Target, a PH domain-containing protein from Actinomycetes: MADIPEEAIDNWISAVANLHDYATRDPADARAADEAVAMLWSGYGYQDAPMQVLRMFCQAIEAGYATALRDVREGRYDAEIQTWRPDLGTF

Starting design, an 81-residue minibinder: ELDELYNELVELLKNDDDDDDEDEEFERLFRAAFENFFEVFIEILEDDDDDDEAFVEFFRFLKRIFVIQIIIRIKRRRRRR

Here is the predicted structure of the unmutated complex.
């Protein structure tokens, strides 16, 4: 492990873990994030870096997916969807 | 930079009807962006400088590209009726 200040890296790990817990609090969102990230991460999660950093990035990726899914469900990207694919915004 | 990769994916979403091409292009763009950002972030952590902005940008970027992947999945579901 590098001589990076342990306090700084621990703070980042804790912050990302808390974000991940919040973002994946709904079991359906957690399952969707796990499935989406497993396809991408399976060939990549063995990068040459400290394990705690790899775990932090995996959690950040899962949190990002779960948050994006929730934001789309809540209509936060409806304007972008209407611009990009107007056919999808019609029900 | 990352904005260029994002715009390429958006153009693919807007213009492409082929379901498999969009998945393959997303995976290529995601891995390229992740590899670049991963190496930059590791260097920032080792220097213990400017790392808060880098991570915020990374998380914001992840969310933006995952929105596109979610839209692709919705498009695919509606085409499979």
């Amino acid at each position: 492990m590098a001589d990076i200040p342990e306090e700084a890296i621990d703070n980042w790990i804790s912050a990302v873990a808390n974000l991940h817990d919040y973002a994946t609090r709904d079991p359906a969102d957690a399952r969707a994030a796990d499935e989406a990230v497993a396809m991408l991460w399976s060939g990549y999660g063995y990068q040459d870096a400290p394990m705690q950093v790899l775990r932090m990035f995996c959690q950040a990726i899962e949190a990002g997916y779960a948050t994006a899914l929730r934001d789309v469900r809540e209509g936060r990207y409806d304007a972008e969807i209407q611009t990009w694919r107007p056919d999808l915004g019609t029900f | 930079e990352l904005d260029e990769l994002y715009n390429e994916l958006v153009e693919l979403l807007k213009n492409d009807d082929d379901d498999d091409d969009e998945d393959e292009e997303f995976e290529r763009l995601f891995r390229a962006a992740f590899e670049n950002f991963f190496e930059v972030f590791i260097e920032i952590l080792e220097d213990d400088d400017d790392d808060d902005e880098a991570f915020v940008e990374f998380f914001r970027f992840l969310k933006r590209i995952f929105v596109i992947q979610i839209i692709i999945r919705i498009k695919r579901r509606r085409r499979r009726r």

The site was a largely helical, hydrophobic surface. The binder's second and third helices laid a set of phenylalanines against target residues including Leu40, Phe57, Ile61 and Tyr65. At one end, binder Phe55 reached target Trp12. At the other, the first and third helices met around target Trp84 and the neighboring Arg85.

The structures and binding effects here all came from computational prediction, and none was measured. Each variant was built on the best design so far, which I call the reference, beginning with the starting design.

K14W/E27D/F66L was expected to lower affinity sharply. In the reference, Lys14 in the first helix lay against target Trp84, Glu27 in the second grazed target Leu40, and Phe66 in the third covered target Leu40, Ile61, Gly64 and Tyr65. The variant could not be placed reliably on the target, so there were no new contacts to interpret and no way to single out a mutation. It was dropped.

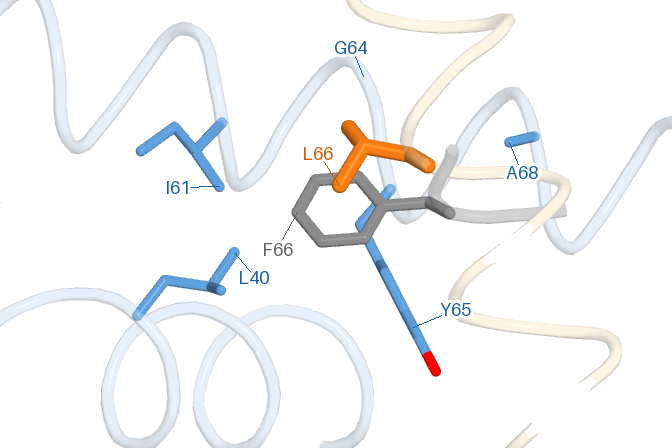
F66L near target Leu40, Ile61, Gly64 and Tyr65, with the old side chain in gray, the new one in orange and target residues in blue. Only one of the repeated predictions is pictured each time, with dashes for its possible hydrogen bonds; the text goes by what most predictions agree on, which may be fewer bonds.

Relative to the reference, R31S/K75R was predicted to bind worse. Ser31 in the second helix rested on target Tyr44, which the arginine had only brushed. Arg75 in the third helix kept the lysine's contacts with target Arg85 and Leu88, including the proximity of two positive charges. Binder Arg79 also came near target Arg85, while binder Arg78 lost its packing on Leu88. Added repulsion may have contributed, and the starting design stayed.

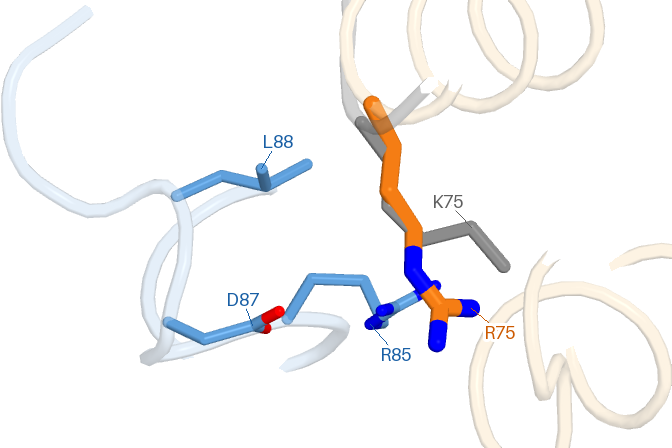
K75R beside target Arg85, Asp87 and Leu88.

D48S/D51S/R78K was predicted to bind much less tightly than the reference. Ser48, in a loop, gave up a faint contact with target Ala8, while Ser51 settled against target Trp12. Near the binder's C-terminus, Lys78 kept the hydrogen bond to the backbone of target Leu88 but missed Phe91, perhaps because lysine lacks arginine's flat guanidinium face. Binder Phe59 and Leu62 also lost packing in the middle of the site. None of this was kept.

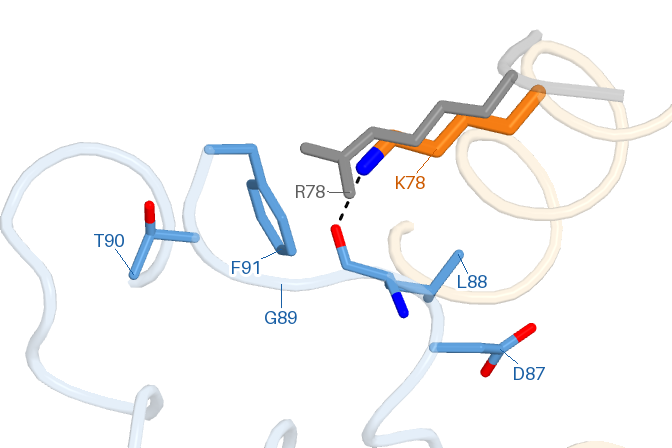
R78K with the target stretch from Asp87 to Phe91.

The Y6W/D16Q/F59H variant was modelled as binding far worse. Trp6 and Gln16 made fuller contact with target Trp84 and Arg85, respectively. In the third helix, however, Phe59 had covered target Leu19, Ala63 and Gly64, and histidine kept only Leu19 of these while picking up Thr67. Such small target residues leave a shallow nonpolar patch, which plausibly suited a phenyl ring better than a polar imidazole. The reference was unchanged.

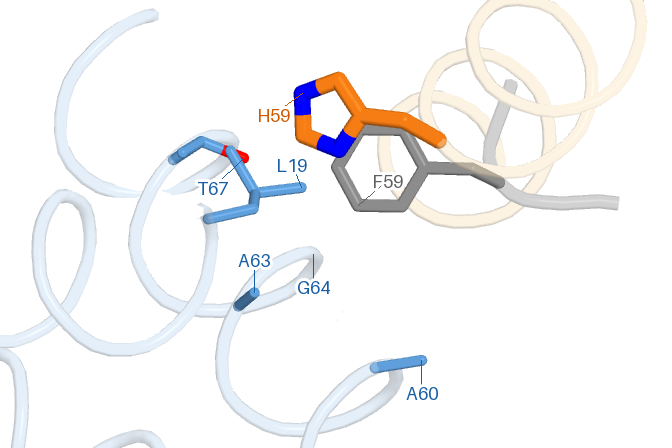
F59H among target Leu19, Ala63, Gly64 and Thr67.

The computed verdict on F66L/Q69Y was improved binding. Both positions sat in the third helix. Leu66 stayed on target Gly64 and Tyr65 but gave up Leu40 and Ile61. Tyr69 packed against target Leu40 and Tyr65, where glutamine had only grazed Tyr65. My reading is that the new ring took over the coverage of Leu40, with the smaller leucine making room. F66L had also been in the first variant, so its value could not be judged apart from its partners. This became the reference.

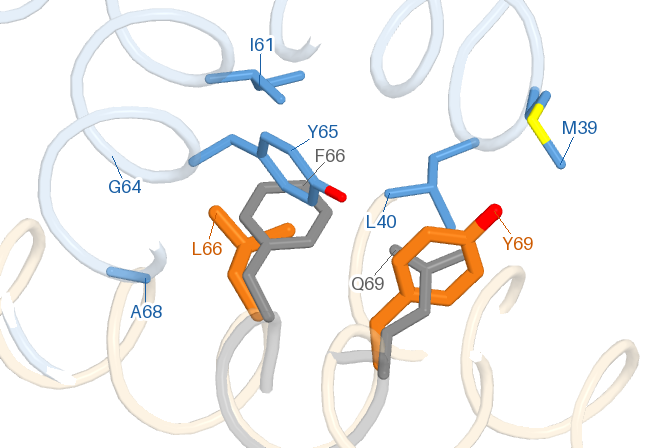
F66L and Q69Y against target Leu40, Ile61, Gly64 and Tyr65.

Grafting F34I/D51A onto the reference loosened its predicted grip. Phe34 in the second helix had spanned target Leu40, Trp41 and Ile61, whereas isoleucine only just reached Ile61. Ala51 formed a backbone hydrogen bond to target Trp12, which the aspartate had scarcely contacted. Losing the ring's reach seemed the likelier cost, since a short, branched side chain cannot easily bridge such a wide patch. The pair was discarded.

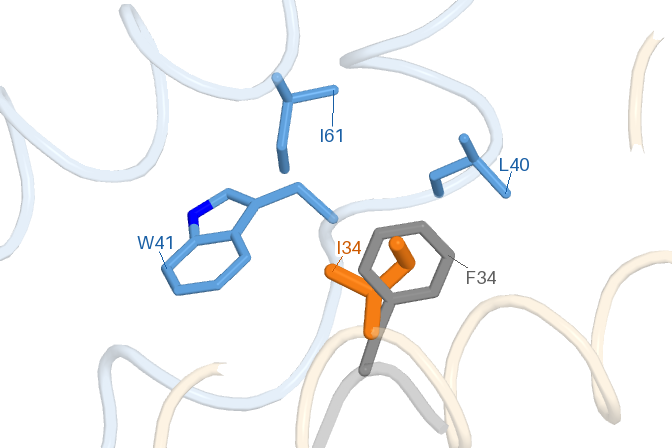
F34I facing target Leu40, Trp41 and Ile61.

L13A/I71L was expected to reduce affinity substantially. Leu13 in the first helix and Ile71 in the third had both pressed on target Trp84. Ala13 kept its backbone hydrogen bond to target Arg85 but lost the packing on both Trp84 and Arg85. Leu71 held target Ile81 and traded Trp84 for Leu88. Pulling these side chains off the same indole was a plausible cause, and neither mutation was kept.

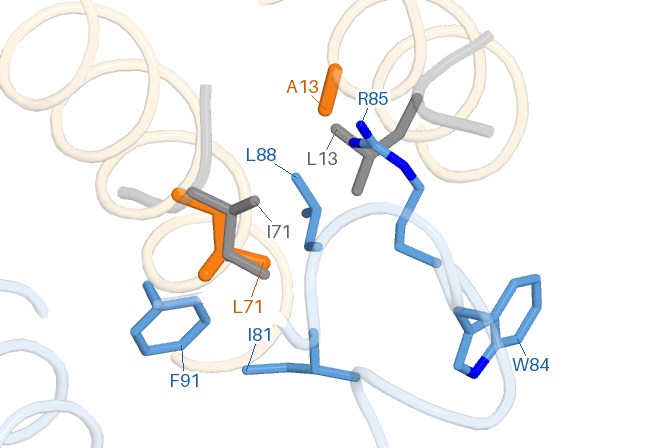
L13A and I71L around target Ile81, Trp84, Arg85 and Leu88.

Compared with the reference, K63R/L66W/R78E was predicted to bind much worse. All three lay in the third helix. Arg63 preserved the salt bridge with target Asp71 but lost Gly64. Trp66 added target Ala36 and Ile61, with a hydrogen bond to the Ile61 backbone, while Glu78 lost target Phe91. Binder Phe34 and Phe38 both came off target Trp41, so the bulky indole may have gained its contacts at the second helix's expense. The charge reversal at 78 could also have mattered. The reference stood.

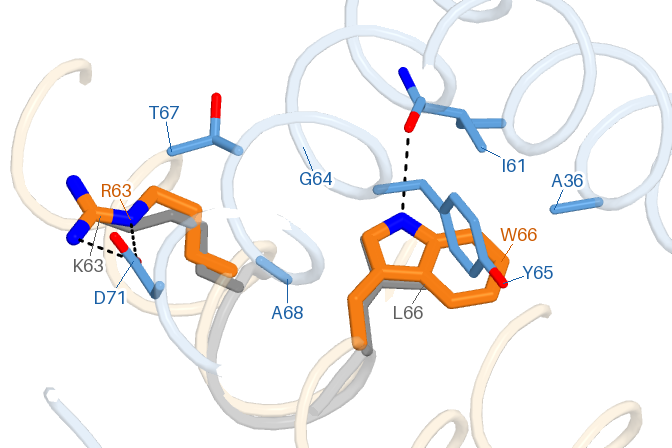
K63R and L66W near target Ala36, Ile61, Tyr65, Thr67 and Asp71.

E43D/E46A/D51A was modelled as binding more tightly than the reference. Position 43 had no lasting target contact with either side chain. Glu46 had rested on target Ile4, and Ala46 only skimmed target Ala2, Asp3 and Ile4. Position 51 stayed in marginal contact with target Trp12. The contacts did not explain the gain, though removing two carboxylates near the target's acidic N-terminal region may have eased repulsion. All three mutations went into the new reference.

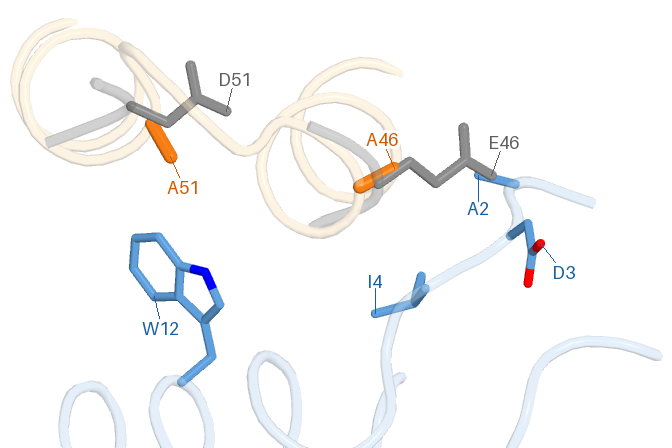
E46A and D51A near target Ala2, Asp3, Ile4 and Trp12.

The D21E/F34I/I71L variant was predicted to bind far worse. Position 21 stayed clear of the target. Ile34 touched target Trp41 but lost Leu40 and Ile61, again covering less than phenylalanine. Leu71 kept target Ile81 and Trp84 and added Leu88, while binder Phe58 came off target Phe57. Thinner packing in the center was a reasonable suspect, although position 71 could have shared the blame. The variant was set aside.

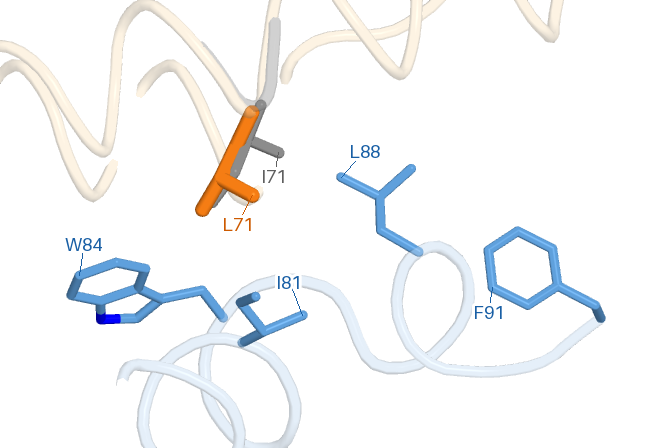
I71L with target Ile81, Trp84, Leu88 and Phe91.

For E8Q/N15S/I71L, the predicted verdict was greatly reduced binding. In the first helix, position 8 had no stable contact before or after, and Ser15 gained a backbone hydrogen bond to target Arg85. Leu71 touched target Ile81 and Trp84, just as isoleucine had. These local contacts offered no explanation. Farther off, the second helix's packing rearranged, with binder Phe38 losing target Trp41 and Leu54. Nothing was carried forward.

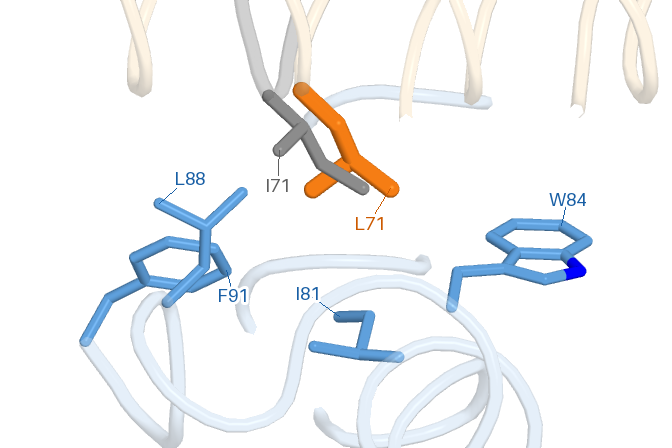
I71L beside target Ile81 and Trp84, with Leu88 and Phe91 also drawn.

Putting L13A/Y69V into the reference greatly weakened its modelled hold. Ala13 again kept only the backbone hydrogen bond to target Arg85. Val69 lost target Leu40 and hardly reached Tyr65. Each mutation shortened a side chain that had covered hydrophobic surface, at separate parts of the site, so either or both could have been responsible. Leu13 and Tyr69 stayed.

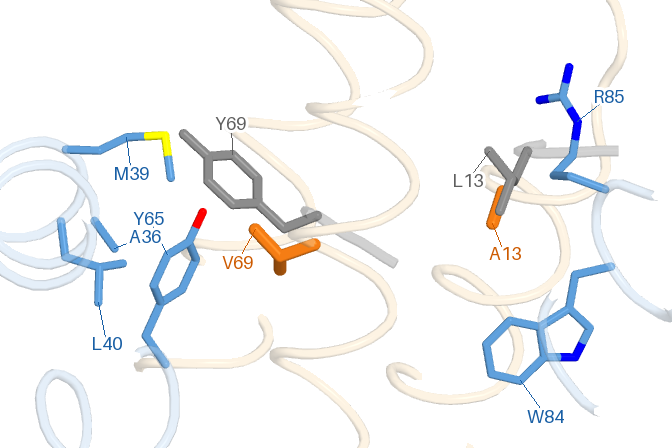
L13A near target Trp84 and Arg85, and Y69V near target Leu40 and Tyr65.

Y6G/L13Y/A51L was expected to cost a great deal of affinity. Gly6 lost a light touch on target Trp84, and glycine also tends to destabilize helices. Tyr13 lay on target Arg85 but had neither the Trp84 packing nor the backbone hydrogen bond, suggesting that a larger side chain did not fit in leucine's place. Leu51 packed on target Trp12, while binder Phe59 lost target Ala63 and Gly64. The reference was retained.

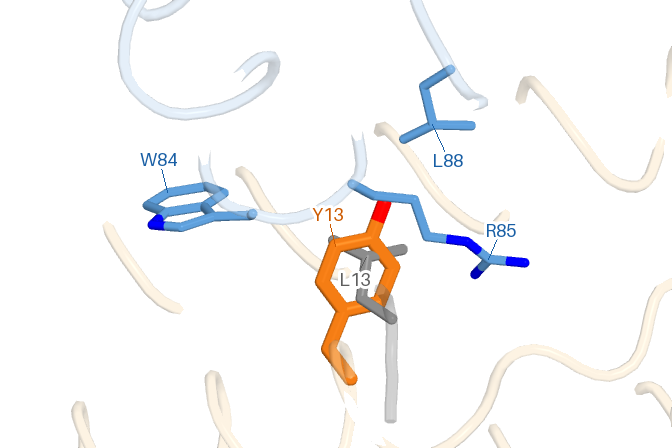
L13Y near target Trp84, Arg85 and Leu88, with the old binder laid onto the new pose.

Against the reference, L13Q/I71Y was expected to bind far worse. Polar Gln13 made no persistent target contact. Tyr71 kept target Ile81, reached Val72, Leu88 and Phe91, and hydrogen bonded to Asp78, but left Trp84. The binder shifted, and its Val10 and Lys14 lost Trp84 too. The tyrosine's new contacts apparently could not make up for dismantling the cluster around that tryptophan, and the pair was dropped.

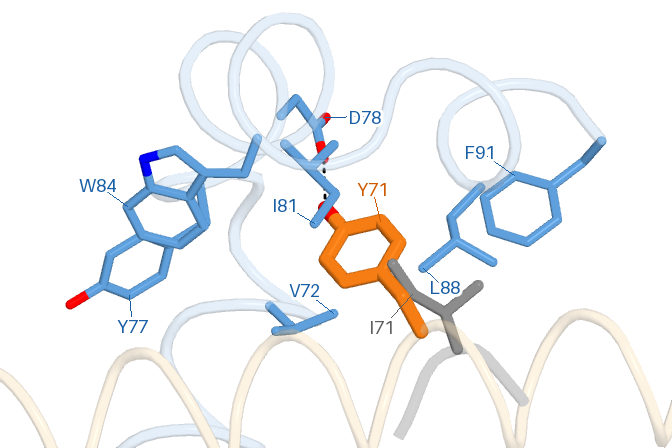
I71Y among target Val72, Asp78, Ile81, Trp84, Leu88 and Phe91.

R60E/I71L was computed to bind less tightly than the reference. Position 60 in the third helix had no regular target contact with either charge, and Leu71 kept target Ile81 and Trp84. Binder Phe34 lost target Trp41, and binder Arg78 moved from target Phe91 toward Asp87 and Leu88. Every variant containing I71L had now fared worse, hinting that isoleucine's branching suited this spot, though the mutation was never tested alone. It was again left out, along with R60E.

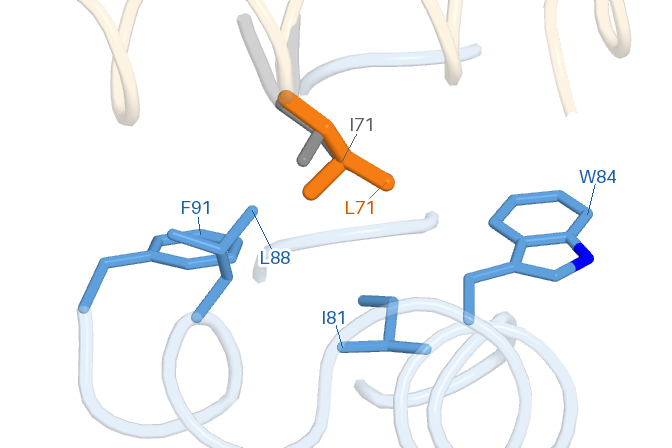
I71L near target Ile81, Trp84, Leu88 and Phe91.

The E39P/F41Y/I71F variant was predicted to bind much worse. Pro39 lost a slight contact with target Tyr46 and removed a backbone hydrogen bond donor within the second helix, which may have distorted it. Tyr41 kept target Phe57 but lost Met56. Phe71 kept target Ile81 and reached Val72 but, like tyrosine before it, left Trp84. Any of these could have hurt, and none was adopted.

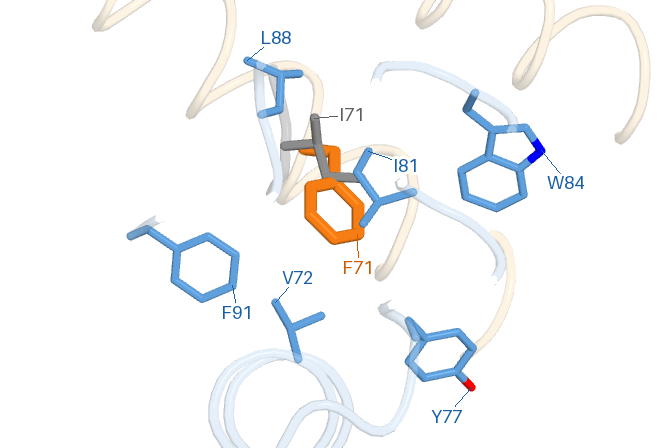
I71F among target Val72, Tyr77, Ile81 and Trp84.

The modelled verdict on N15S/D19S was a large loss of binding. Ser15 again made a backbone hydrogen bond to target Arg85, where asparagine had only a fleeting contact, and loop position 19 remained away from the target. Neither local change accounted for the result. Binder Phe34, Phe37 and Phe38 lost target Leu40, Phe57 and Trp41, respectively, so altering the turn may have changed how the second helix sat. The reference stayed.

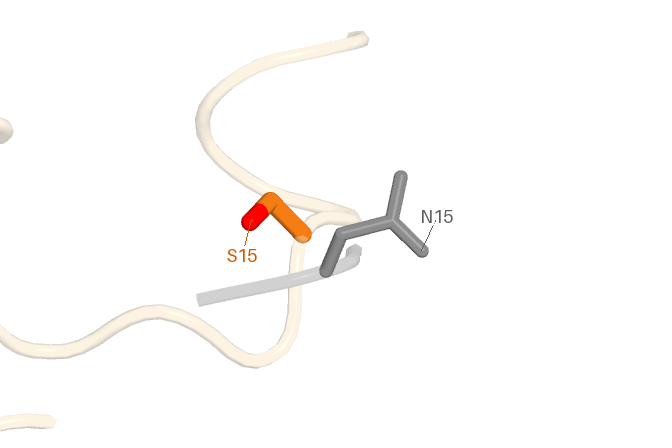
N15S, with no target residue close enough to be drawn.

Adding F30M/I68V to the reference loosened its predicted grip. Phe30 in the second helix had packed on target Leu40, which the more flexible methionine only grazed. Val68 in the third helix still touched target Trp84 with one carbon fewer, and binder Lys75 lost target Leu88. Both mutations probably thinned the hydrophobic packing, and they were not kept.

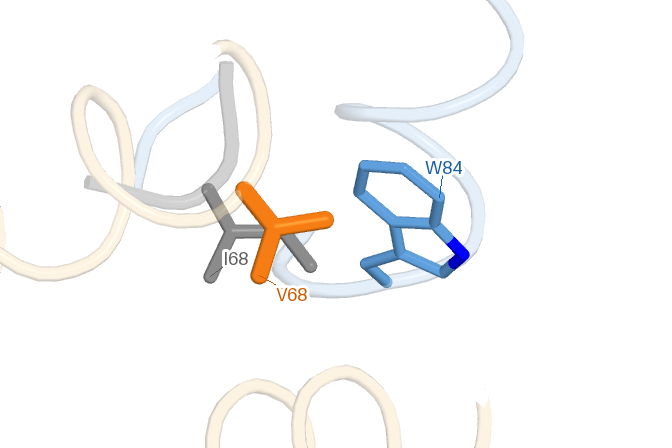
I68V against target Trp84.

The best design overall was therefore the starting sequence with E43D/E46A/D51A/F66L/Q69Y. It was predicted to bind far better than the start, with a confidently modelled interface.

Final sequence: ELDELYNELVELLKNDDDDDDEDEEFERLFRAAFENFFEVFIDILADDDDADEAFVEFFRFLKRILVIYIIIRIKRRRRRR

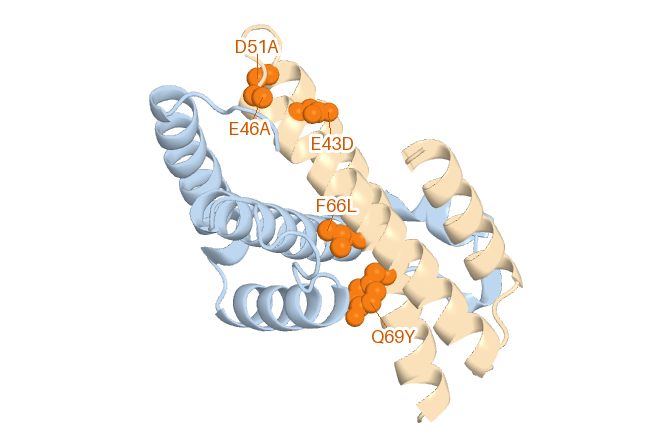
The final complex, with the target in pale blue, the binder in pale orange and side chains that differ from the start as orange spheres.

Since mutations always came in groups, the preferences at single positions remain inferences. The predictions favored an aromatic center, with binder Phe30, Phe34, Phe38 and Phe41 covering target Leu40, Trp41, Met56, Phe57 and Ile61, and Phe59 lying over target Leu19, Ala63 and Gly64. Beside target Tyr65, they favored a modest leucine at 66 paired with tyrosine at 69. Around target Trp84, they favored closely fitted aliphatic side chains, particularly binder Leu13, Ile68 and Ile71. At the edges, the best design kept Lys63 paired with target Asp71 and Arg78 against target Phe91, and had alanine in place of acids at 46 and 51.

The predictions argued against shrinking the central aromatics or making them more polar, replacing Leu13 or Ile71, putting tryptophan at 66, placing proline or glycine within a helix, and adding positive charge near target Arg85. A new contact or hydrogen bond was often accompanied by lost packing elsewhere, so the models favored keeping the existing hydrophobic fit intact across the whole site.